# Reading an antibody interface on a DUF7793 protein, one variant at a time

The target was a DUF7793 domain-containing protein from Sorangium cellulosum, possibly just one domain of it. The site lay mostly on helices, with a strand and neighbouring loops along one edge. The binder was an antibody Fv.

Target sequence: MENSTAVTFSSGRVWLDDANGIVRVEFAPGTHQTLDVAREVIAGINSVIGGLRRPVLVDLTHVKVIERDARSFYGSPEATASWPAVAMLADSPLSTTIANIWLAVFSAIHGKRAKPYKIFSDEAAAVEWLKGFRS

Starting Fv: VH: EVQLLESGGGLVQPGGSLRLSCAASGLTIDSFAMTWVRQAPGKGLEWVSGIILEEDITYYADSVKGRFTISRDNSKNTLYLQMNSLRAEDTAVYYCAKNEKDSLYLKYWGQGTLVTVSS VL: DIQMTQSPSSLSASVGDRVTITCRSSQGINKYLAWYQQKPEKAPQSLIYAASNLQSGVPSRFSGSGSGTDFTLTISNLQPEDFATYYCQQYFQLPITFGGGTKVEIK

Predicted complex (target, then binder):
């Protein structure tokens, strides 16, 4: 899918995938997720959604490390208020463990039924699942 | 050699409380995850609770949420499960288990401690 | 939560037989499936991780296969010490979940 608008930050980018009606987030290979990076990701999502709630696909396959304060920030009400669902792509033991840590954080904070979060190793399956949450 | 040893089980009346301990040796409980799994008599394995050790993030099965609290004491290398408002259906052997780094399968298991909830 | 359906729930076999136990997940879990062996009155022990990798010390007559949603545990040349209950467990997405177990009885 071609994207026409993207917000680029130091460690990756965020864009609206118009064809699928979802927001996509990706990171540069070997990215260390700091609190500053996490804030840039959330600001990027808010920038591209234009006030609409849209499902988000986060590609974790290139992330190497997530710092503790970044993990806490992603689970905060401020960080998660805008999105109806999140799919996380993970394809290795490391990225799968990272995704499950985020899932545990979200479940502890939000009472998990309020916002669907799910882990996928297959991008096409993730996109199809997210289509069910488009506004 | 890695060993996990549960203790604190026993007989308790409905509505009562118990605290289970899981003492670890041969490894430190300072990273990744630890888990409590239970097995009712004659039944299969049921996940109960887990903790992400570095972040102190806890999570629970719906059947125990609000009644059980998982915690740890790194200075004693020990995991705990505080069980309150116990019910007959909580009767089980309780195992603690630990994953290997970078994986969530349960490589190390304790031998279990029996909790019986009965009038 | 990811549901794990294990079959059969029990089986009887003779020493020397080849037995196969299956495990199906309610959604794709890649290779993130473990098998455990539990003997009567004992704690479970890790047998296989990542669908097919034997734990250290596990006899080569045990093997695992599968990916996605369908997995098998095979015991070739069944021995008296293999009388046990076997559980599969997914560890792709929290919470971890177990199959219902398969009790293997020696005829």
């Amino acid at each position: 899918m071609e994207n026409s608008t993207a917000v680029t930050f130091s460690s990756g980018r965020v864009w609206l995938d118009d064809a699928n009606g979802i927001v996509r987030v990706e990171f540069a290979p070997g990215t260390h997720q700091t609190l500053d990076v996490a804030r840039e990701v959330i600001a990027g999502i808010n920038s591209v959604i234009g006030g609409l709630r849209r499902p988000v696909l986060v590609d974790l396959t290139h992330v190497k490390v997530i710092e503790r304060d970044a993990r806490s920030f992603y689970g905060s009400p401020e960080a998660t208020a805008s999105w109806p669902a999140v799919a996380m792509l993970a394809d290795s033991p490391l990225s799968t463990t990272i995704a499950n840590i985020w899932l545990a954080v979200f479940s502890a904070i939000h009472g998990k039924r309020a916002k669907p979060y799910k882990i996928f190793s297959d991008e096409a399956a993730a996109v199809e699942w997210l289509k069910g949450f488009r506004s | 050699e890695v060993q996990l040893l549960e203790s604190g089980g026993g007989l308790v009346q409905p509505g009562g409380s118990l605290r289970l301990s899981c003492a670890a040796s041969g490894l430190t409980i300072d990273s990744f995850a630890m888990t409590w799994v239970r097995q009712a008599p004659g039944k299969g394995l049921e996940w109960v609770s887990g903790i992400i050790l570095e972040e102190d993030i806890t999570y629970y099965a719906d059947s125990v949420k609000g009644r059980f609290t998982i915690s740890r004491d790194n200075s004693k290398n020990t995991l705990y499960l505080q069980m309150n408002s116990l019910r007959a259906e909580d009767t089980a052997v309780y195992y603690c288990a630990k994953n290997e780094k970078d994986s969530l399968y349960l490589k190390y298991w304790g031998q279990g401690t029996l909790v019986t909830v009965s009038s | 939560d990811i549901q794990m359906t294990q079959s059969p729930s029990s089986l009887s076999a003779s020493v020397g037989d080849r037995v196969t136990i299956t495990c199906r997940s309610s959604q794709g879990i890649n290779k993130y499936l473990a098998w455990y062996q539990q003997k009567p009155e004992k704690a479970p022990q890790s047998l296989i991780y990542a669908a097919s990798n034997l734990q250290s010390g596990v006899p080569s007559r045990f093997s695992g296969s599968g990916s996605g949603t369908d997995f098998t545990l095979t015991i070739s040349n069944l021995q008296p010490e293999d009388f046990a209950t076997y559980y599969c467990q997914q560890y792709f997405q929290l919470p971890i979940t177990f199959g219902g177990g398969t009790k293997v009885e020696i005829k």

All structures and binding changes here were computed, and none was checked by measurement. H: and L: mark the binder's heavy and light chains, each numbered sequentially, and unprefixed residues belong to the target. Each variant was built on the baseline, meaning the best design up to that point.

## 1. L:Y32F and L:F92L

L:Tyr32 in CDR-L1 rested on Pro93. L:Phe92 in CDR-L3 lay against Thr96, Ile119, Phe120 and Ser121, with a backbone hydrogen bond to Asn100.

With both substitutions, the modelled complex appeared less stable, and the baseline stayed. No reliable pose emerged. Leucine may have covered less of the strand than phenylalanine, but this pair could not separate the two changes.

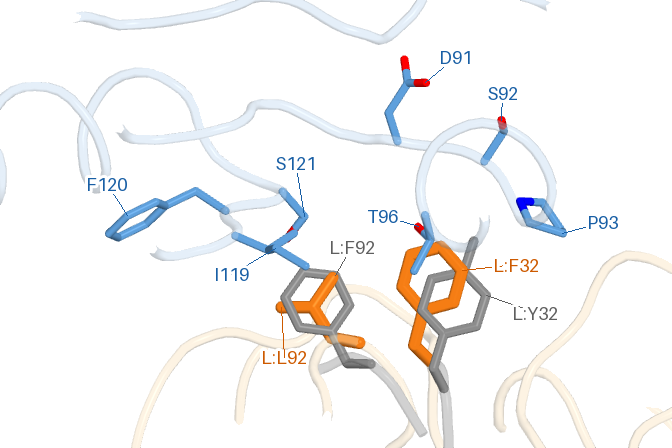
L:F92L and L:Y32F are shown near Pro93, Thr96 and Phe120, with old side chains gray, new ones orange and target residues blue. The close-ups each come from a single predicted structure, whose polar contacts are dashed; some don't hold up in repeat predictions, and the text doesn't count them.

## 2. L:N30D and L:L94Y

L:Asn30 only grazed Ser121, while L:Leu94 packed against Asn100 and hydrogen-bonded to it through the backbone.

Predicted binding was judged worse, so neither substitution was kept. The variant could not be placed with confidence. A bulky tyrosine might have crowded Asn100, although the added negative charge could also have mattered.

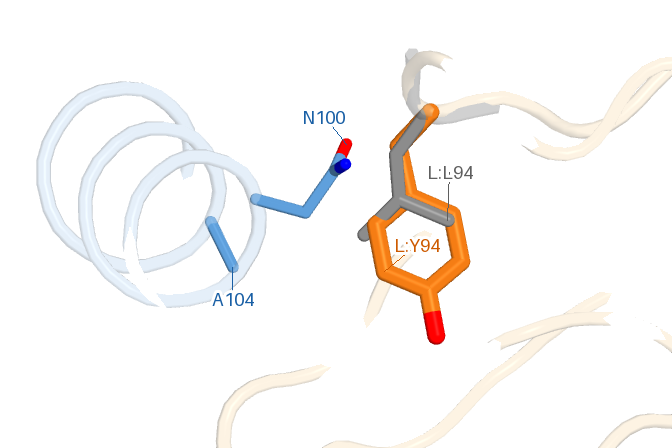
L:L94Y is shown with Asn100 and Ala104.

## 3. H:T28S and L:Y32F

H:Thr28 in CDR-H1 had no consistent target contact, and L:Tyr32 sat on Pro93.

Following these substitutions, the complex showed improved predicted binding and became the baseline. H:Ser28 still made no lasting contact, but L:Phe32 spread across Ser92, Pro93 and Thr96. H:Phe32 gained Ile101 and H:Asp102 gained a backbone hydrogen bond to Thr97, while H:Glu55 stopped packing against Arg71. Losing the hydroxyl plausibly let the ring settle closer. The result also pointed to L:F92L as the likelier problem in variant 1.

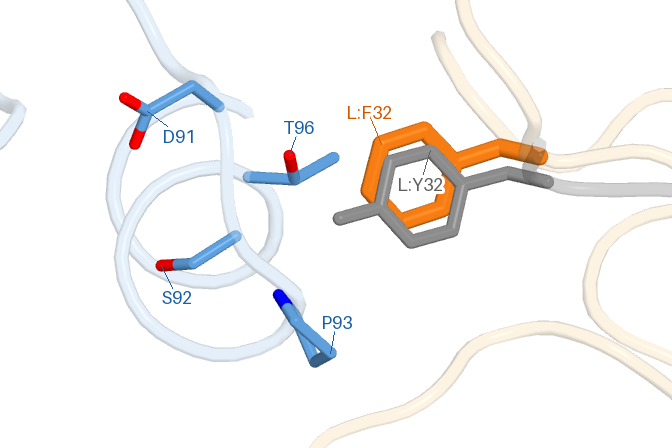
L:Y32F is shown with Asp91, Ser92, Pro93 and Thr96.

## 4. H:I57V and L:F92L

H:Ile57 in CDR-H2 contacted Ala104 and Val105, and L:Phe92 spanned Thr96 and the stretch from Ile119 to Ser121.

This variant was predicted to associate far less readily and was dropped. It gave no dependable pose. Both substitutions trimmed hydrophobic side chains, and a second setback involving L:F92L suggested that the broad aromatic ring mattered.

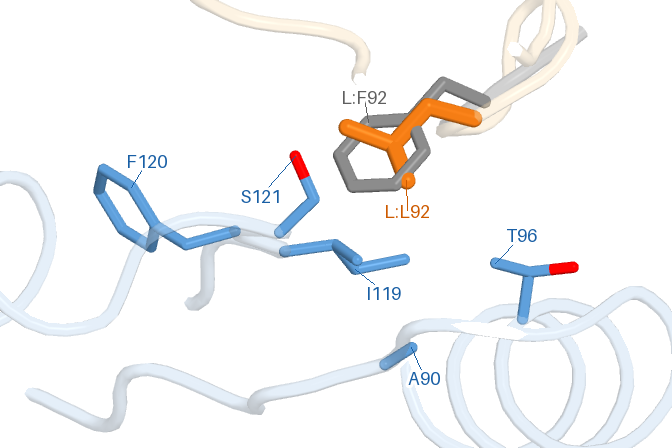
L:F92L is shown with Thr96, Ile119, Phe120 and Ser121.

## 5. H:L53N

H:Leu53 in CDR-H2 packed against Arg71 and Ile101.

Carrying H:L53N, the modelled complex appeared more stable and took over as the baseline. Asparagine only brushed the same residues, so extra packing did not explain the gain. A compact polar side chain may simply have sat more comfortably beside the charged Arg71.

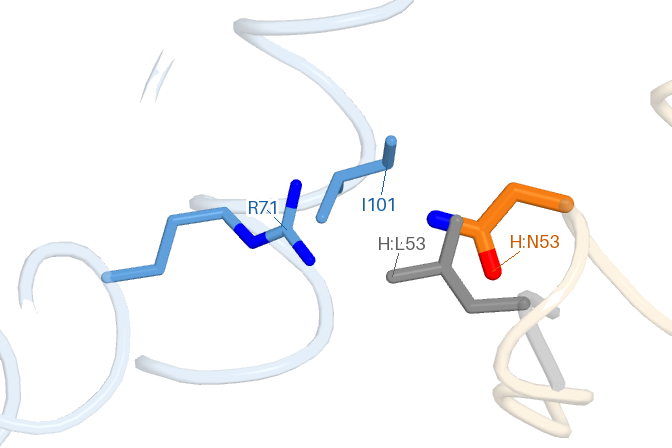
H:L53N is shown with Arg71 and Ile101.

## 6. H:E55Q and L:Q93F

H:Glu55 packed against Arg68 and formed salt bridges with Arg68 and Arg71. L:Gln93 contacted Leu103 and Ile119 and hydrogen-bonded to the Ile119 backbone.

Predicted binding was judged far worse, and the baseline stood. No trustworthy pose was found. Glutamine cannot form a salt bridge, and a phenylalanine side chain cannot make that hydrogen bond, so either loss could have been responsible.

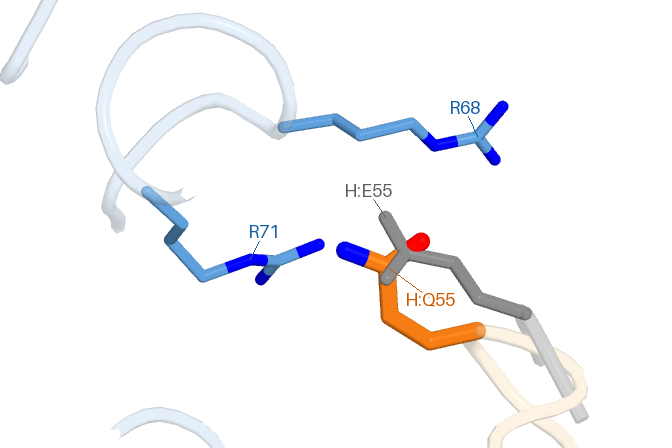
H:E55Q is shown with Arg68 and Arg71, with the variant laid onto the earlier design's pose.

## 7. H:E55D and L:N30S

H:Glu55 bridged the arginine pair, and L:Asn30 by now packed against Ser121.

Following these substitutions, predicted binding improved, and both were carried forward. H:Asp55 kept the salt bridges and the packing on Arg68. L:Ser30 only skimmed Ser121, and L:Phe32 lost a contact with Asp91. The shorter acid may have held its charge in place with less flexibility, but the contacts did not show which substitution helped.

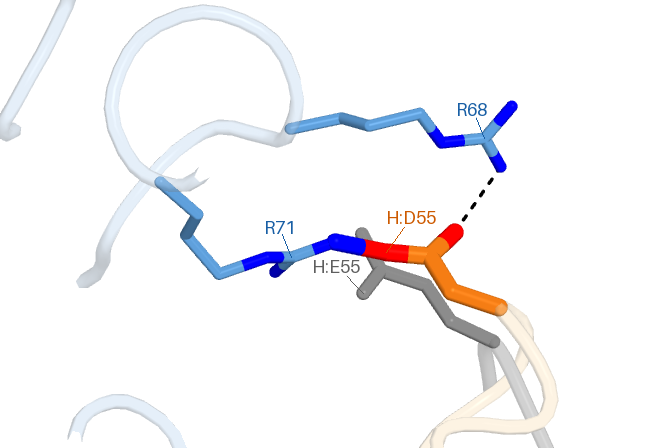
H:E55D is shown with Arg68 and Arg71.

## 8. H:D55L and H:S103K

H:Asp55 paired with Arg68 and Arg71, while H:Ser103 in CDR-H3 made only marginal contact with Thr97.

The variant was predicted to associate far less readily and was discarded. H:Leu55 packed on Arg71 without salt bridges, and H:Lys103 just grazed Pro93 and Thr97. H:Glu54 picked up a salt bridge to Arg71 and H:Ile57 reached Ala108, apparently without making up the loss. Removing the acid was a likely cause, though the lysine may have contributed.

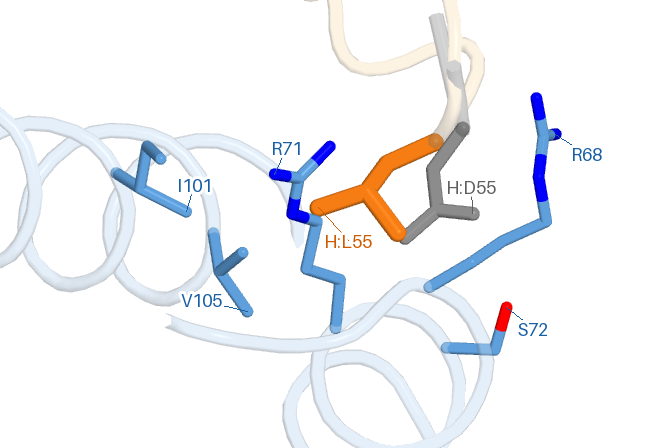
H:D55L is shown with Arg68, Arg71 and Ile101, with the old binder laid onto the new pose.

## 9. H:L104P and L:Q27L

H:Leu104 in CDR-H3 leaned on Asn100, and L:Gln27 in CDR-L1 hydrogen-bonded to the Ile119 backbone.

With this pair, the modelled complex appeared far less stable, leaving the baseline in place. Its pose was too uncertain to read. Proline could have distorted CDR-H3, while leucine lacked the amide that had reached the strand.

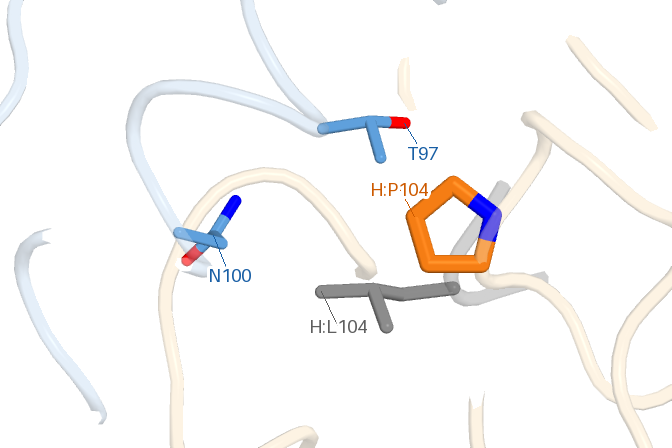
H:L104P is shown with Thr97 and Asn100.

## 10. H:A33G and H:S103E

H:Ala33 in CDR-H1 had no persistent target contact, and H:Ser103 lightly touched Thr97.

Predicted binding was judged better, making this the new baseline. H:Gly33 also stayed clear of the target, but H:Glu103 and its neighbour H:Asp102 both packed on Pro93. H:Phe32 lost Thr97. Glutamate formed no salt bridge, so its reach may have helped CDR-H3 settle, or glycine may have made room indirectly.

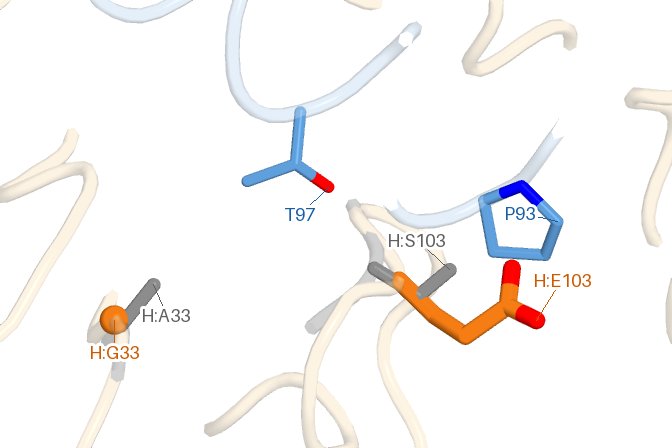
H:S103E and H:A33G are shown with Pro93 and Thr97.

## 11. H:D55W and H:Y59S

H:Asp55 packed against and formed salt bridges with both arginines. H:Tyr59 in CDR-H2 covered Ala104 and Ser107.

Following these substitutions, predicted binding was severely impaired, and neither was retained. H:Trp55 contacted Ile66, Arg68 and Arg71, while H:Ser59 scarcely reached Ala104. H:Asp102 shifted its packing from Pro93 to Thr97. Tryptophan's wider contact apparently could not offset losing both the charge pairing and the tyrosine ring.

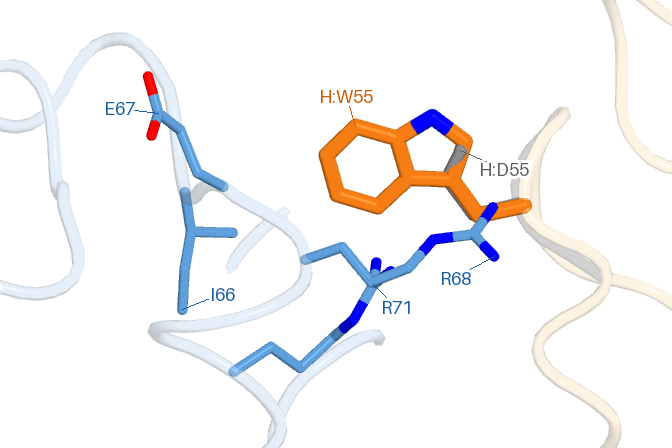
H:D55W is shown with Ile66, Glu67, Arg68 and Arg71.

## 12. L:S30K and L:F32Q

L:Ser30 sat at the fringe of Ser121, and L:Phe32 covered Ser92, Pro93 and Thr96.

This variant was predicted to associate about as readily as the baseline, which was kept. L:Lys30 packed on Asp91 and Ser121, and L:Gln32 contacted and hydrogen-bonded to Thr96. H:Leu104 lost Asn100, and L:Gln27 lost a hydrogen bond to Lys118. Gains and losses seemed to cancel, suggesting that this edge could accept polar contacts in place of the ring.

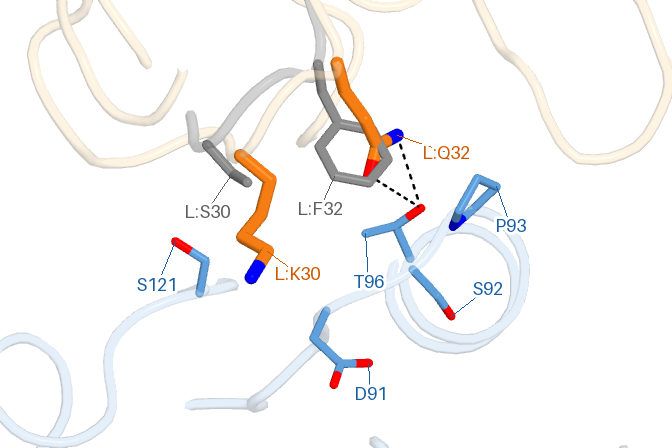
L:F32Q and L:S30K are shown with Asp91, Pro93, Thr96 and Ser121.

## 13. H:N53Y

H:Asn53 rested against Ile101 in this baseline.

Carrying H:N53Y, the modelled complex appeared less stable, so asparagine stayed. Tyrosine also packed on Ile101 and found no new partner. Since asparagine had now outdone both leucine and tyrosine, the position seemed to prefer a small polar group to hydrophobic bulk.

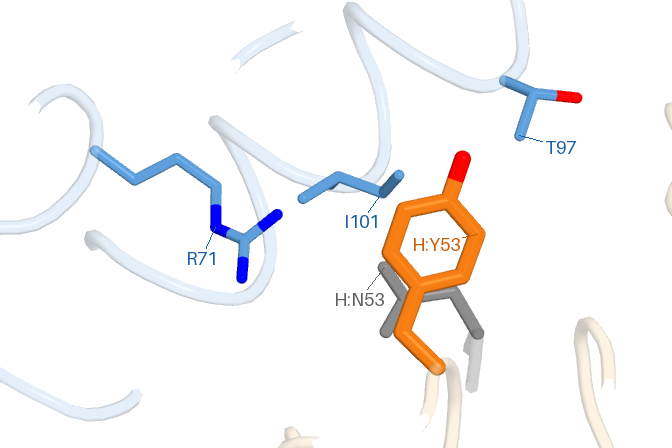
H:N53Y is shown with Arg71, Thr97 and Ile101.

## 14. H:E103V and H:L104I

H:Glu103 lay against Pro93, and H:Leu104 against Asn100.

Predicted binding was judged worse, and the pair was set aside. Valine and isoleucine kept those contacts, but H:Asp102 lost Pro93. Adjacent beta-branched residues restrict the backbone and may have reshaped the loop, although the lost charge could also have counted.

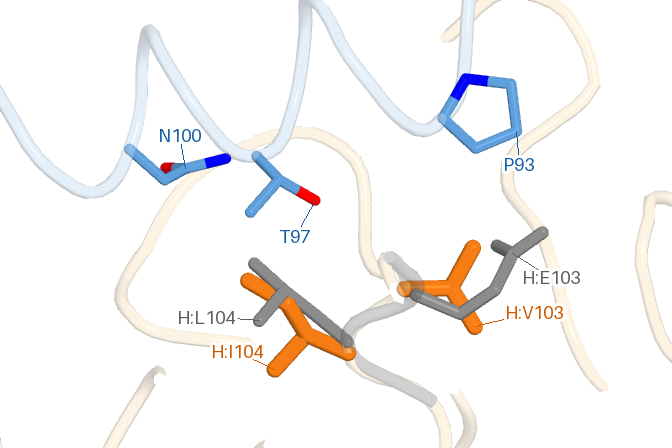
H:E103V and H:L104I are shown with Pro93, Thr97 and Asn100.

## 15. H:I52H and L:L94A

H:Ile52 in CDR-H2 only brushed Ile101 and Ala104. L:Leu94 both packed on Asn100 and made a backbone hydrogen bond to it.

Following these substitutions, predicted binding was greatly impaired, and the baseline held. H:His52 packed on Ile101, while L:Ala94 kept the hydrogen bond but lost the packing. H:Tyr59 also lost Ser107, and L:Phe92 lost Thr96. Alanine may have left a gap, or histidine may have nudged the Fv out of position.

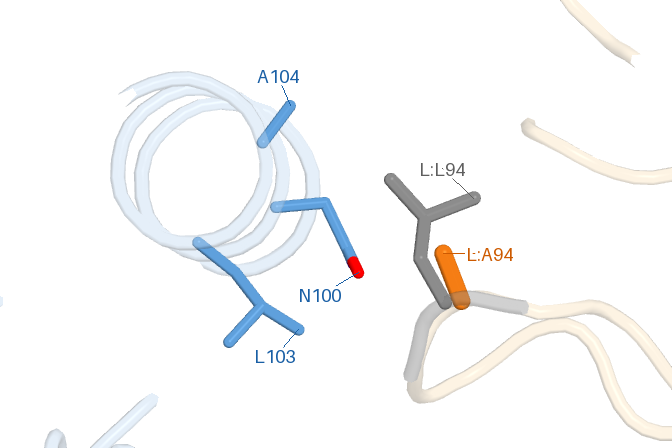
L:L94A is shown with Asn100, Leu103 and Ala104.

## The resulting design

Variant 10 was the best overall, with a confidently modelled interface and far better predicted binding than the start. It carried H:T28S, H:A33G, H:L53N, H:E55D, H:S103E, L:N30S and L:Y32F.

Final Fv: VH: EVQLLESGGGLVQPGGSLRLSCAASGLSIDSFGMTWVRQAPGKGLEWVSGIINEDDITYYADSVKGRFTISRDNSKNTLYLQMNSLRAEDTAVYYCAKNEKDELYLKYWGQGTLVTVSS VL: DIQMTQSPSSLSASVGDRVTITCRSSQGISKFLAWYQQKPEKAPQSLIYAASNLQSGVPSRFSGSGSGTDFTLTISNLQPEDFATYYCQQYFQLPITFGGGTKVEIK

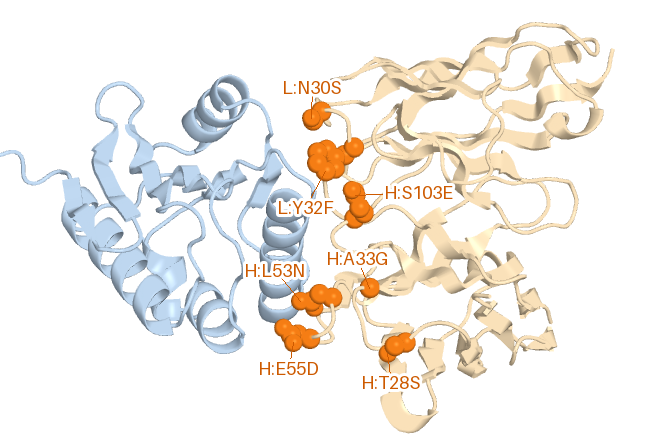
The whole final complex is shown with the target pale blue, the binder pale orange and the side chains that differ from the start as orange spheres.

## What this target wants from a binder

The predictions favored an acid at H:55 facing Arg68 and Arg71, with compact, polar H:Asn53 nearby. Along the helix, they favored keeping H:Ile57 on Val105, H:Tyr59 on Ala104 and Ser107, and leucines at H:104 and L:94 against Asn100.

At the strand, the preferred arrangement was aromatic L:Phe92 with hydrogen-bonding glutamines at L:93 and L:27. Around Pro93, it was H:Asp102, H:Glu103 and L:Phe32, though L:Gln32 paired with L:Lys30 did about as well.

The models argued against uncharged residues at H:55, bulk at H:53, leucine at L:92, much larger or smaller side chains at L:94, and proline or beta-branching at H:104. Only H:53 was tested alone, so the other preferences remained inferences from paired substitutions and modelled contacts.